A tyrosine stands on a helix in the middle of this binding site, with a ring to pack against and a mix of nonpolar, polar and charged neighbours. It belongs to the target, multidrug-efflux transporter 1 regulator from the Terrabacteria group.

The target sequence, possibly one domain of the protein: MENKKLFQIGDVAKMFHISVGSLRRYEQAGLLKPEYTDPETGYRYYSARQFEVLNTIRYLRVLDMPLGQIGEFLGNRDIDVIEAKLLNQKKLIEKKRRELETIECKI

The starting design, an 87-residue minibinder: MTPEEYKELQEKLIAEGGKRLAELAKKLNLSEEDYRLAKAYVDDFFSIYALLVKNGEIEKSDLEQKINSFMELLEKLLKYIEKKRKQ

Co-folded model of the target and the binder:
Amino acid sequence: MENKKLFQIGDVAKMFHISVGSLRRYEQAGLLKPEYTDPETGYRYYSARQFEVLNTIRYLRVLDMPLGQIGEFLGNRDIDVIEAKLLNQKKLIEKKRRELETIECKI
Amino acid sequence: MTPEEYKELQEKLIAEGGKRLAELAKKLNLSEEDYRLAKAYVDDFFSIYALLVKNGEIEKSDLEQKINSFMELLEKLLKYIEKKRKQ
């Protein structure tokens, strides 16, 4: 059974030695959203993939970094994804240009 | 996994993290305070990895890749913090 295991917010709080309130504050600030929220109970669940990000938030908080600045750091990682998408699009356009040049030579 | 196996894995991972951090600290010329705070962060991260293996969330065979990715992230974080201080 190698599917993704989910962790309840209380268990995550215990694991990282933080309060449930801190996790809710990170969610409210847009830093870390639960992987799944049960639509009937509203209970929050997290995945192991989120533990690296969560520990990073903790470290930056220990260094007294404001939540807004932490958000800017984490958002820069999203910029890298956007840049990768744009690079792929550029490659596709250049491929089509070369294909069109080939067609012109055949004429 | 037994409690004894878990404790052994945790100790081994924390030792590996300490070794990796010492190399990085030398590379980046970390201050004593920055090293101390980073050591706590690294210990927590490697303890988390040991727990994830114990709970079956990640495979033991995945640890080297996870460790390498974490050390790359840590280097970026330390450089980012230094850059911010200069601003």
């Amino acid at each position: 059974m190698e599917n993704k295991k989910l962790f309840q917010i209380g268990d995550v709080a215990k694991m990282f030695h933080i309060s449930v309130g801190s996790l809710r504050r990170y969610e409210q600030a847009g830093l870390l959203k639960p992987e799944y929220t049960d639509p009937e109970t509203g209970y929050r669940y997290y995945s192991a993939r989120q533990f690296e990000v969560l520990n990073t938030i903790r470290y930056l908080r220990v260094l007294d970094m404001p939540l807004g600045q932490i958000g800017e750091f984490l958002g820069n990682r999203d910029i890298d994804v956007i840049e990768a998408k744009l690079l792929n699009q550029k490659k596709l356009i250049e491929k089509k240009r070369r294909e069109l040049e080939t067609i012109e030579c055949k004429i | 996994m037994t409690p004894e196996e878990y404790k052994e894995l945790q100790e081994k991972l924390i030792a590996e993290g300490g070794k990796r951090l010492a190399e990085l600290a030398k590379k980046l010329n970390l201050s004593e305070e920055d090293y101390r705070l980073a050591k706590a962060y690294v210990d927590d991260f490697f303890s988390i990895y040991a727990l994830l293996v114990k709970n079956g969330e990640i495979e033991k065979s995945d640890l080297e890749q996870k460790i390498n990715s974490f050390m790359e992230l840590l280097e970026k974080l330390l450089k980012y913090i230094e850059k911010k201080r200069k601003q």

That tyrosine is the target's Tyr59, and the binder meets it with helices 2 and 3. Nothing here is measured; every structure and outcome is a prediction. Each mutant is made from and compared with the parent, the best design so far, and its changes carry forward only if it becomes the new parent.

## Position 77

What does L77I do in binder helix 3? It gives a better predicted binder, which becomes the parent. Leu77 lies against the target's Tyr59 and Phe73, and Ile77 reaches Leu60 as well. The binder's Leu37 and Tyr49 also pick up target Val62 and Glu52, respectively. Isoleucine branches nearer the backbone, a shape that may suit this nonpolar patch.

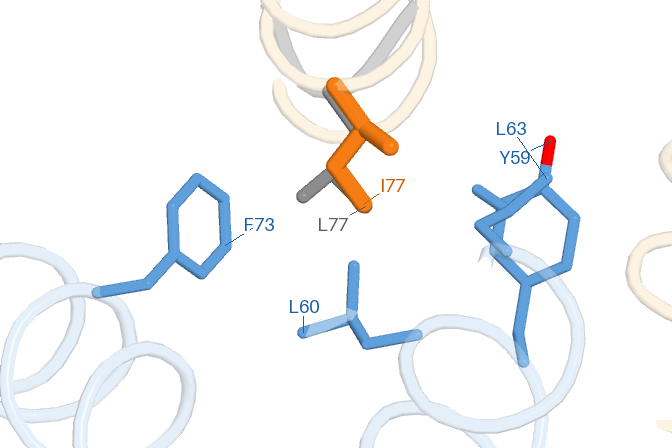
L77I by target Tyr59, Leu60 and Phe73, with the old binder laid onto the new pose, the old side chain gray, the new orange and target residues blue. Each close-up shows one of several predicted models, with close polar atoms joined by dashes; a bond that most other predictions lack is treated as absent in the text.

## Positions 46, 80 and 81

How do F46M in helix 2 and Y80W and I81H in helix 3 fare together? The mutant scores above the parent and replaces it. Tyr80 touches target Met65 and hydrogen-bonds to Gln69, while the broader Trp80 rests on both. His81 keeps the contact with target Leu63, and neither Phe46 nor Met46 engages the target consistently. No one change can take the credit.

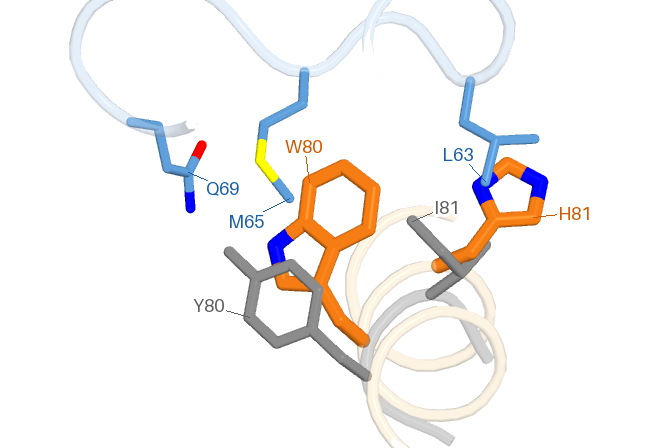
Y80W and I81H beside target Leu63, Met65 and Gln69.

## Positions 45 and 73

What follows from F45P in helix 2 with L73P in helix 3? This is a far poorer predicted binder. Residue 45 shifts from target Glu52 to Asn55, and residue 73 keeps target Phe73 but loses Arg77. Binder Ile48 and Glu57 lose contacts too. Proline lacks the backbone hydrogen that a helix uses for bonding, so one or both helices are probably strained.

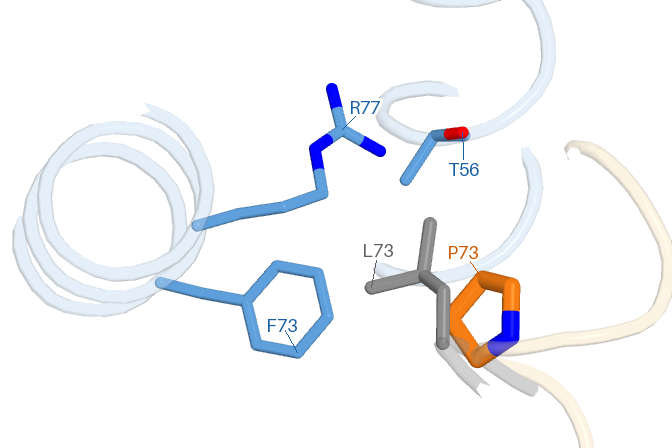
L73P near target Thr56, Phe73 and Arg77.

## Position 41

Where does Y41L, in helix 2, leave the design? It scores far below the parent. Tyr41 lies across target Asn55, Thr56 and Tyr59, with a hydrogen bond to Thr56 and a backbone one to Asn55. Leu41 retains only Tyr59. Despite new contacts from binder Phe45 and Lys66, leucine apparently cannot replace the ring's reach and the hydroxyl's bonding.

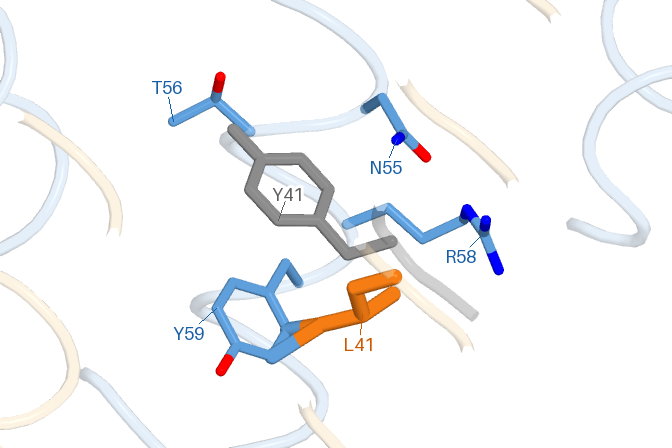
Y41L among target Asn55, Thr56, Arg58 and Tyr59.

## Positions 44, 48 and 77

What about D44Y and I48H in helix 2, plus I77F in helix 3? The mutant underperforms badly in silico. In the parent, Asp44 forms a salt bridge with target Arg58, and both isoleucines sit on largely nonpolar patches. The mutant cannot be placed reliably, so its contacts are unknown. Lost charge and added bulk are both plausible causes.

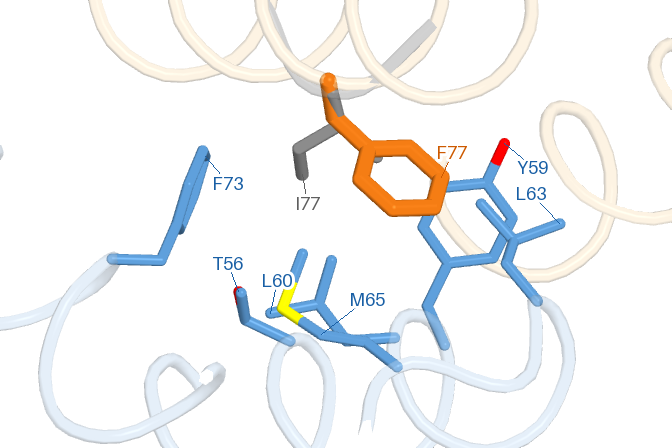
I77F near target Tyr59, Leu60 and Phe73, with the mutant laid onto the parent's pose.

## Position 77 again

How does the reversal I77L play out in the present parent? It is expected to hurt. Both side chains touch target Tyr59, Leu60 and Phe73, so the contacts do not explain the difference. Isoleucine comes out ahead in both directions, which suggests that its shape matters more than simply reaching Leu60.

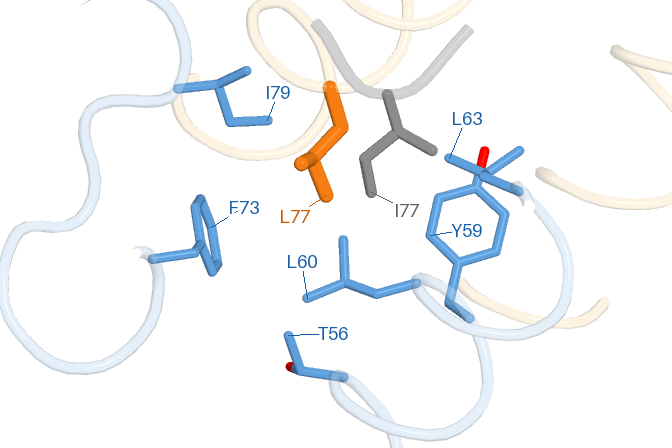
I77L against target Tyr59, Leu60 and Phe73.

## Position 78

And one step along helix 3, what does L78V do? The mutant scores about level with the parent. Leucine and valine alike only graze target Tyr59, so shortening the side chain probably removes little from the interface.

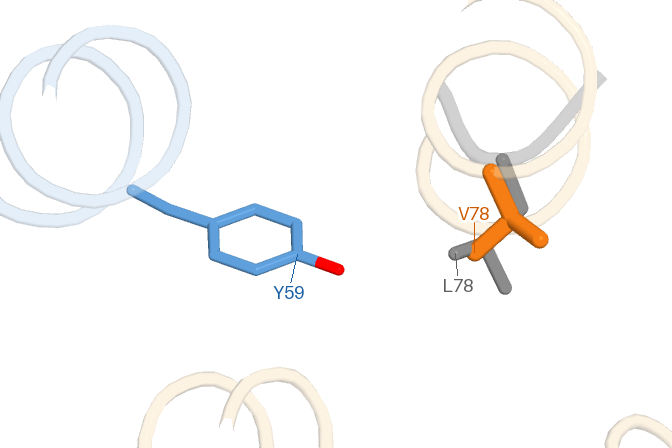
L78V next to target Tyr59.

## Positions 44 and 52

What happens when helix 2 takes D44A and L52K? The result is expected to be a weaker binder. Ala44 cannot keep the salt bridge to target Arg58. Lys52 leaves target Ala48, stays on Arg49 and pairs with Glu52, while binder Tyr49 loses that glutamate and binder Glu57 loses its bridge to Arg49. The new charge pair seems not to repay these losses, though the two changes cannot be separated.

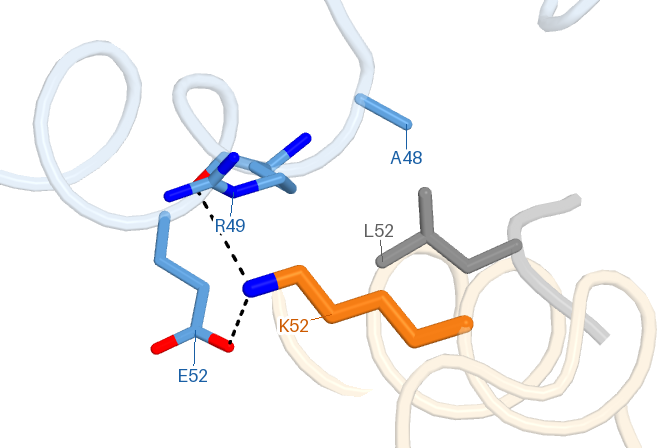
L52K with target Ala48, Arg49 and Glu52.

## Position 48

How does helix 2 respond to I48A? This mutant scores below the parent. Ile48 nestles against target Phe16, Phe51 and Asn55, whereas Ala48 merely brushes Phe51. A methyl group is probably too small to cover this aromatic patch. Elsewhere, binder Leu51 gains target Ala48, and binder Tyr49 loses its hydrogen bond to target Glu52.

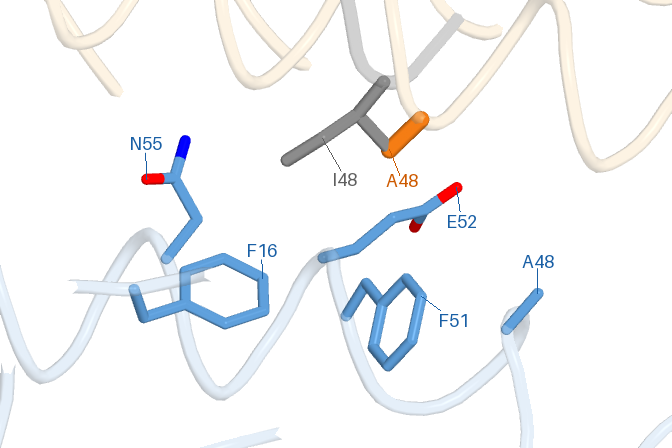
I48A facing target Phe16, Phe51 and Asn55.

## Positions 48 and 78

What if the same position takes a ring, I48Y, along with L78F? The pair is expected to hurt a great deal. Tyr48 keeps target Phe16 and Asn55 but loses Phe51. Phe78 still only skims target Tyr59, and binder Leu74 comes away from that ring. Either larger side chain could be disturbing the fit.

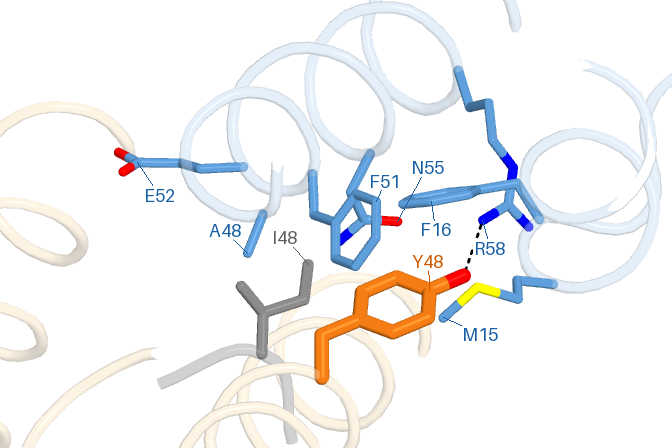
I48Y among target Phe16, Phe51, Asn55 and their neighbours.

## Position 48 again

How does a flexible side chain do here, in I48M? It yields a poorer predicted binder. Met48 holds target Phe51 and Asn55 but trades Phe16 for Glu52, and binder Tyr49 again loses its hydrogen bond. A reasonable inference is that isoleucine suits this spot because it meets both of the target's rings at once.

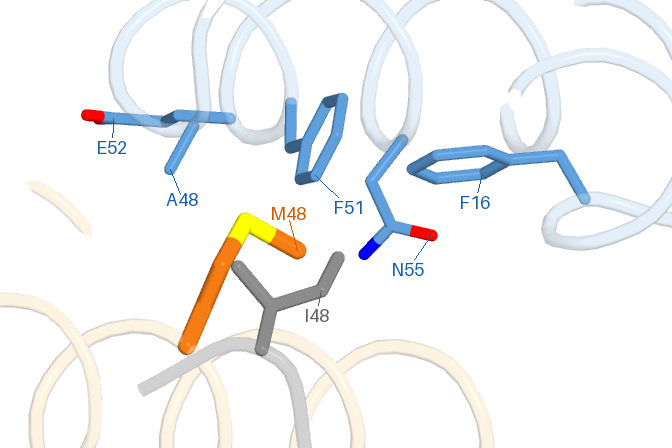
I48M beside target Phe16, Phe51, Glu52 and Asn55.

## Positions 45 and 73 again

What comes of F45N with L73F? The mutant outperforms the parent in silico and takes its place. Phe45 leans on target Glu52, while Asn45 makes only glancing contact with Glu52 and Asn55. The binder's new Phe73 keeps target Phe73 and Arg77 and adds Thr56. Binder Trp80 also reaches target Phe73, and target Glu52 gains packing from binder Ile48 and a salt bridge from Lys66. The benefit could come from either change or both.

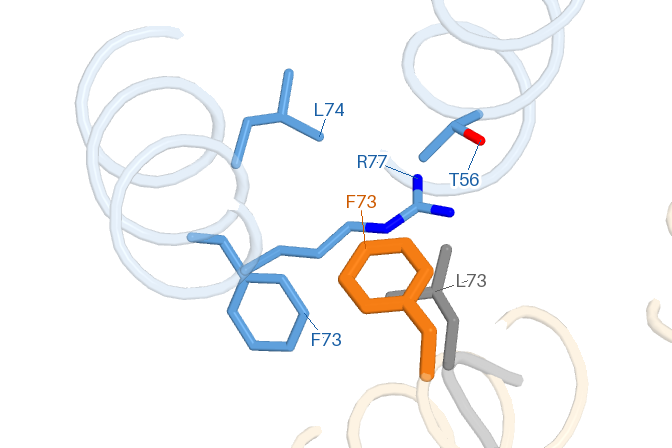
L73F against target Thr56, Phe73 and Arg77.

## Position 38

What is the effect of A38V in helix 2? Predicted binding is about the same. Ala38 hardly reaches target Tyr59, and Val38 settles against it, but binder Leu74 loses its own contact there. The gain and the loss may cancel.

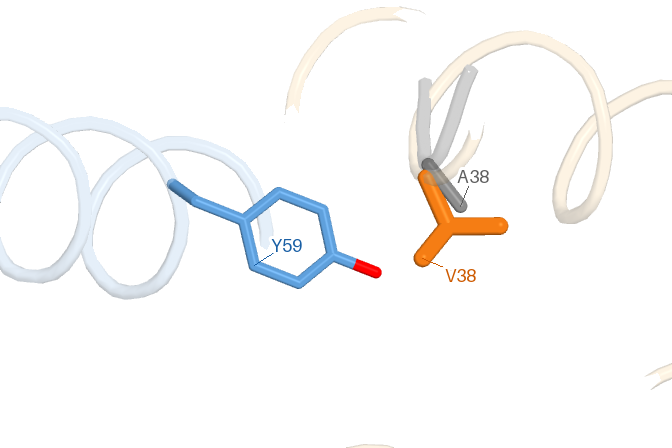
A38V alongside target Tyr59.

## Positions 49, 73 and 85

How do Y49F in helix 2 and F73I and R85K in helix 3 add up? They roughly tie with the parent in silico. Phe49 stays on target Glu52 without the hydrogen bond, which hints that this bond is dispensable. Ile73 gives up target Thr56, and binder Trp80 slips off target Phe73. Neither Arg85 nor Lys85 has a lasting contact with the target.

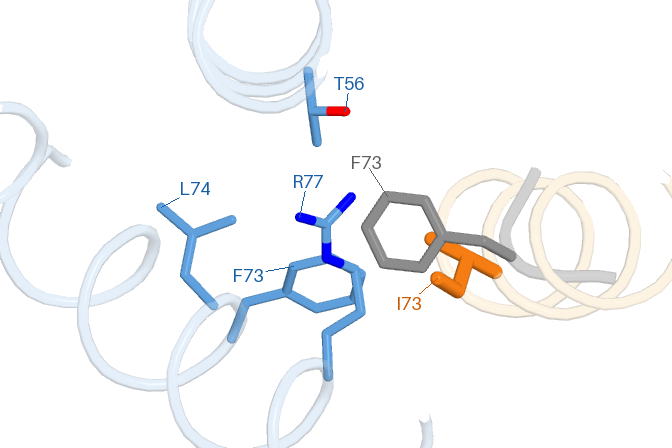
F73I near target Thr56, Phe73 and Arg77.

## Positions 37 and 52

What do L37P and L52M bring to helix 2? The mutant is expected to be a weaker binder. Leu37 covers target Val62, whereas Pro37 only brushes Tyr59. Met52 keeps target Ala48 and adds Arg49, but binder Ile48 loses target Phe16. Lost packing or a helix unsettled by proline could be responsible, and methionine's share is unknown.

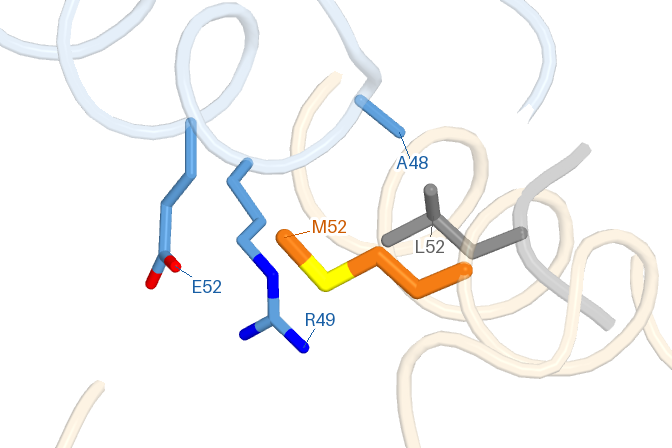
L52M by target Ala48, Arg49 and Glu52.

## Positions 57 and 73

Where does E57P, in a binder loop, land when combined with F73M? It scores on a par with the parent. Pro57 gives up the salt bridge to target Arg49. Met73 keeps target Thr56, Phe73 and Arg77, though binder Trp80 loses target Phe73. The bridge appears to be optional, and loops generally accept proline more readily than helices do.

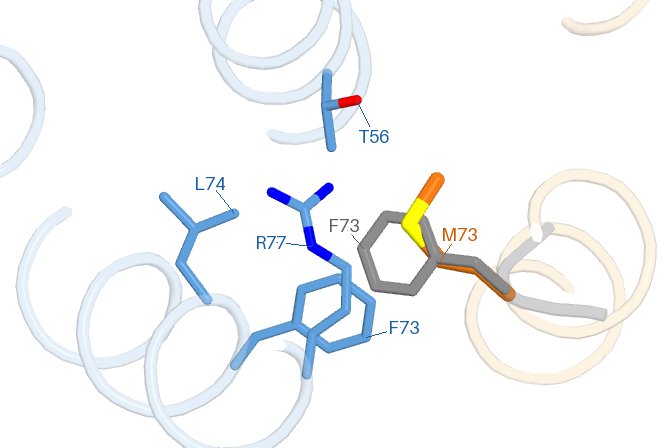
F73M with target Thr56, Phe73 and Arg77.

## Position 73

What does F73I do by itself? It is expected to make little difference. Ile73 touches target Phe73 and Arg77 but not Thr56, and binder Trp80 again leaves target Phe73. So neither a ring at binder position 73 nor its contact with Thr56 seems essential in this parent.

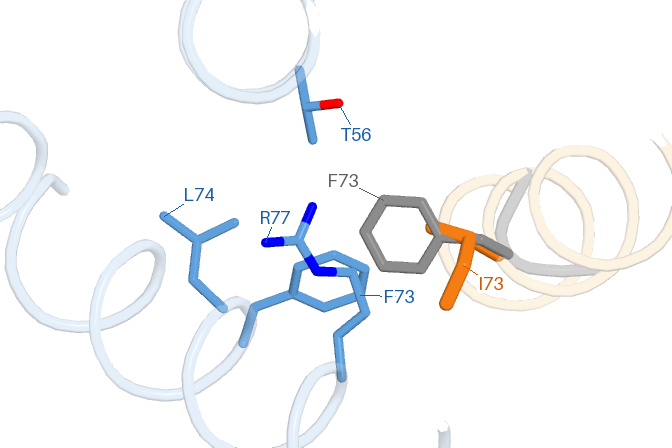
F73I beside target Thr56, Phe73, Leu74 and Arg77.

## Positions 66 and 80

How does helix 3 take K66F with W80Y? The mutant is about as good a predicted binder as the parent. Phe66 drops the salt bridge to target Glu52. Tyr80 keeps target Met65 and Phe73 and hydrogen-bonds to Gln69. Binder Ser69 gains a hydrogen bond to target Arg77, while binder Lys84 loses one to the backbone of target Asp64. These shifts may be small, or may offset each other.

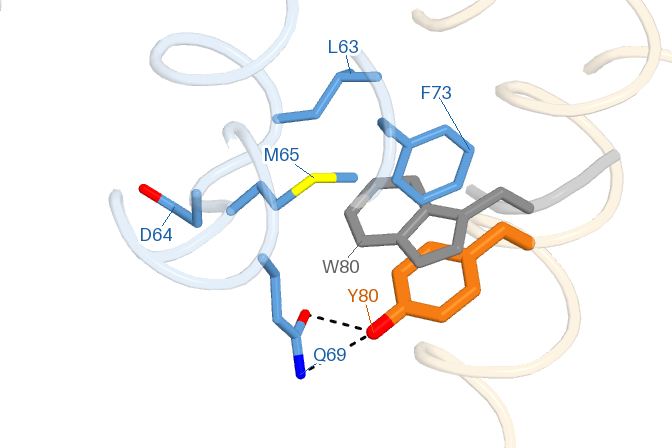
W80Y among target Met65, Gln69 and Phe73.

## What the target wants

The best design overall scores far above the start and carries F45N, F46M, L73F, L77I, Y80W and I81H. Its interface is predicted with confidence.

Its sequence: MTPEEYKELQEKLIAEGGKRLAELAKKLNLSEEDYRLAKAYVDDNMSIYALLVKNGEIEKSDLEQKINSFMEFLEKILKWHEKKRKQ

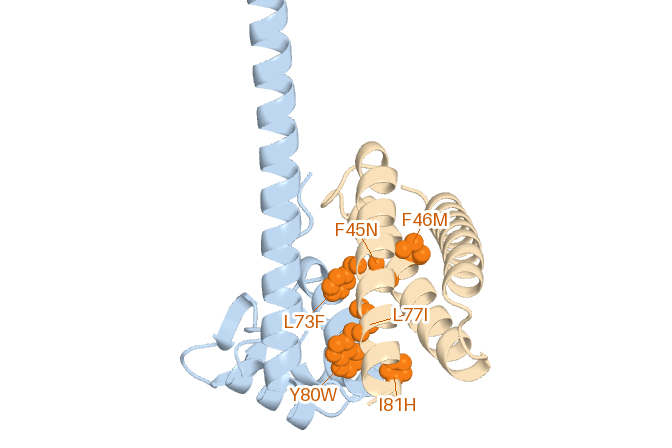
The whole final complex, with the target pale blue, the binder pale orange and the side chains that differ from the start as orange spheres.

So what do the predictions favor? The clearest preferences are at three binder positions. Tyrosine at 41 spans target Asn55, Thr56 and Tyr59, combining packing with hydrogen bonds. Isoleucine at 48 meets both target Phe16 and Phe51, which alanine and methionine do not. Isoleucine at 77 sits on target Tyr59, Leu60 and Phe73, where even its isomer leucine scores lower.

Around these there is more freedom. Binder position 73 accepts phenylalanine, isoleucine or methionine, and position 80 appears to take tryptophan or tyrosine over target Met65. An acid at 44 facing target Arg58 and leucines at 37 and 52 look worth keeping, although that evidence comes from combined changes. The salt bridges from binder Glu57 and Lys66 seem expendable.

The predictions disfavor mutants that put proline into the interface helices, replace Tyr41 with leucine, or include bulky rings at 48 or 77. They favor intact helices whose side chains match the shape of the target's aromatic patches.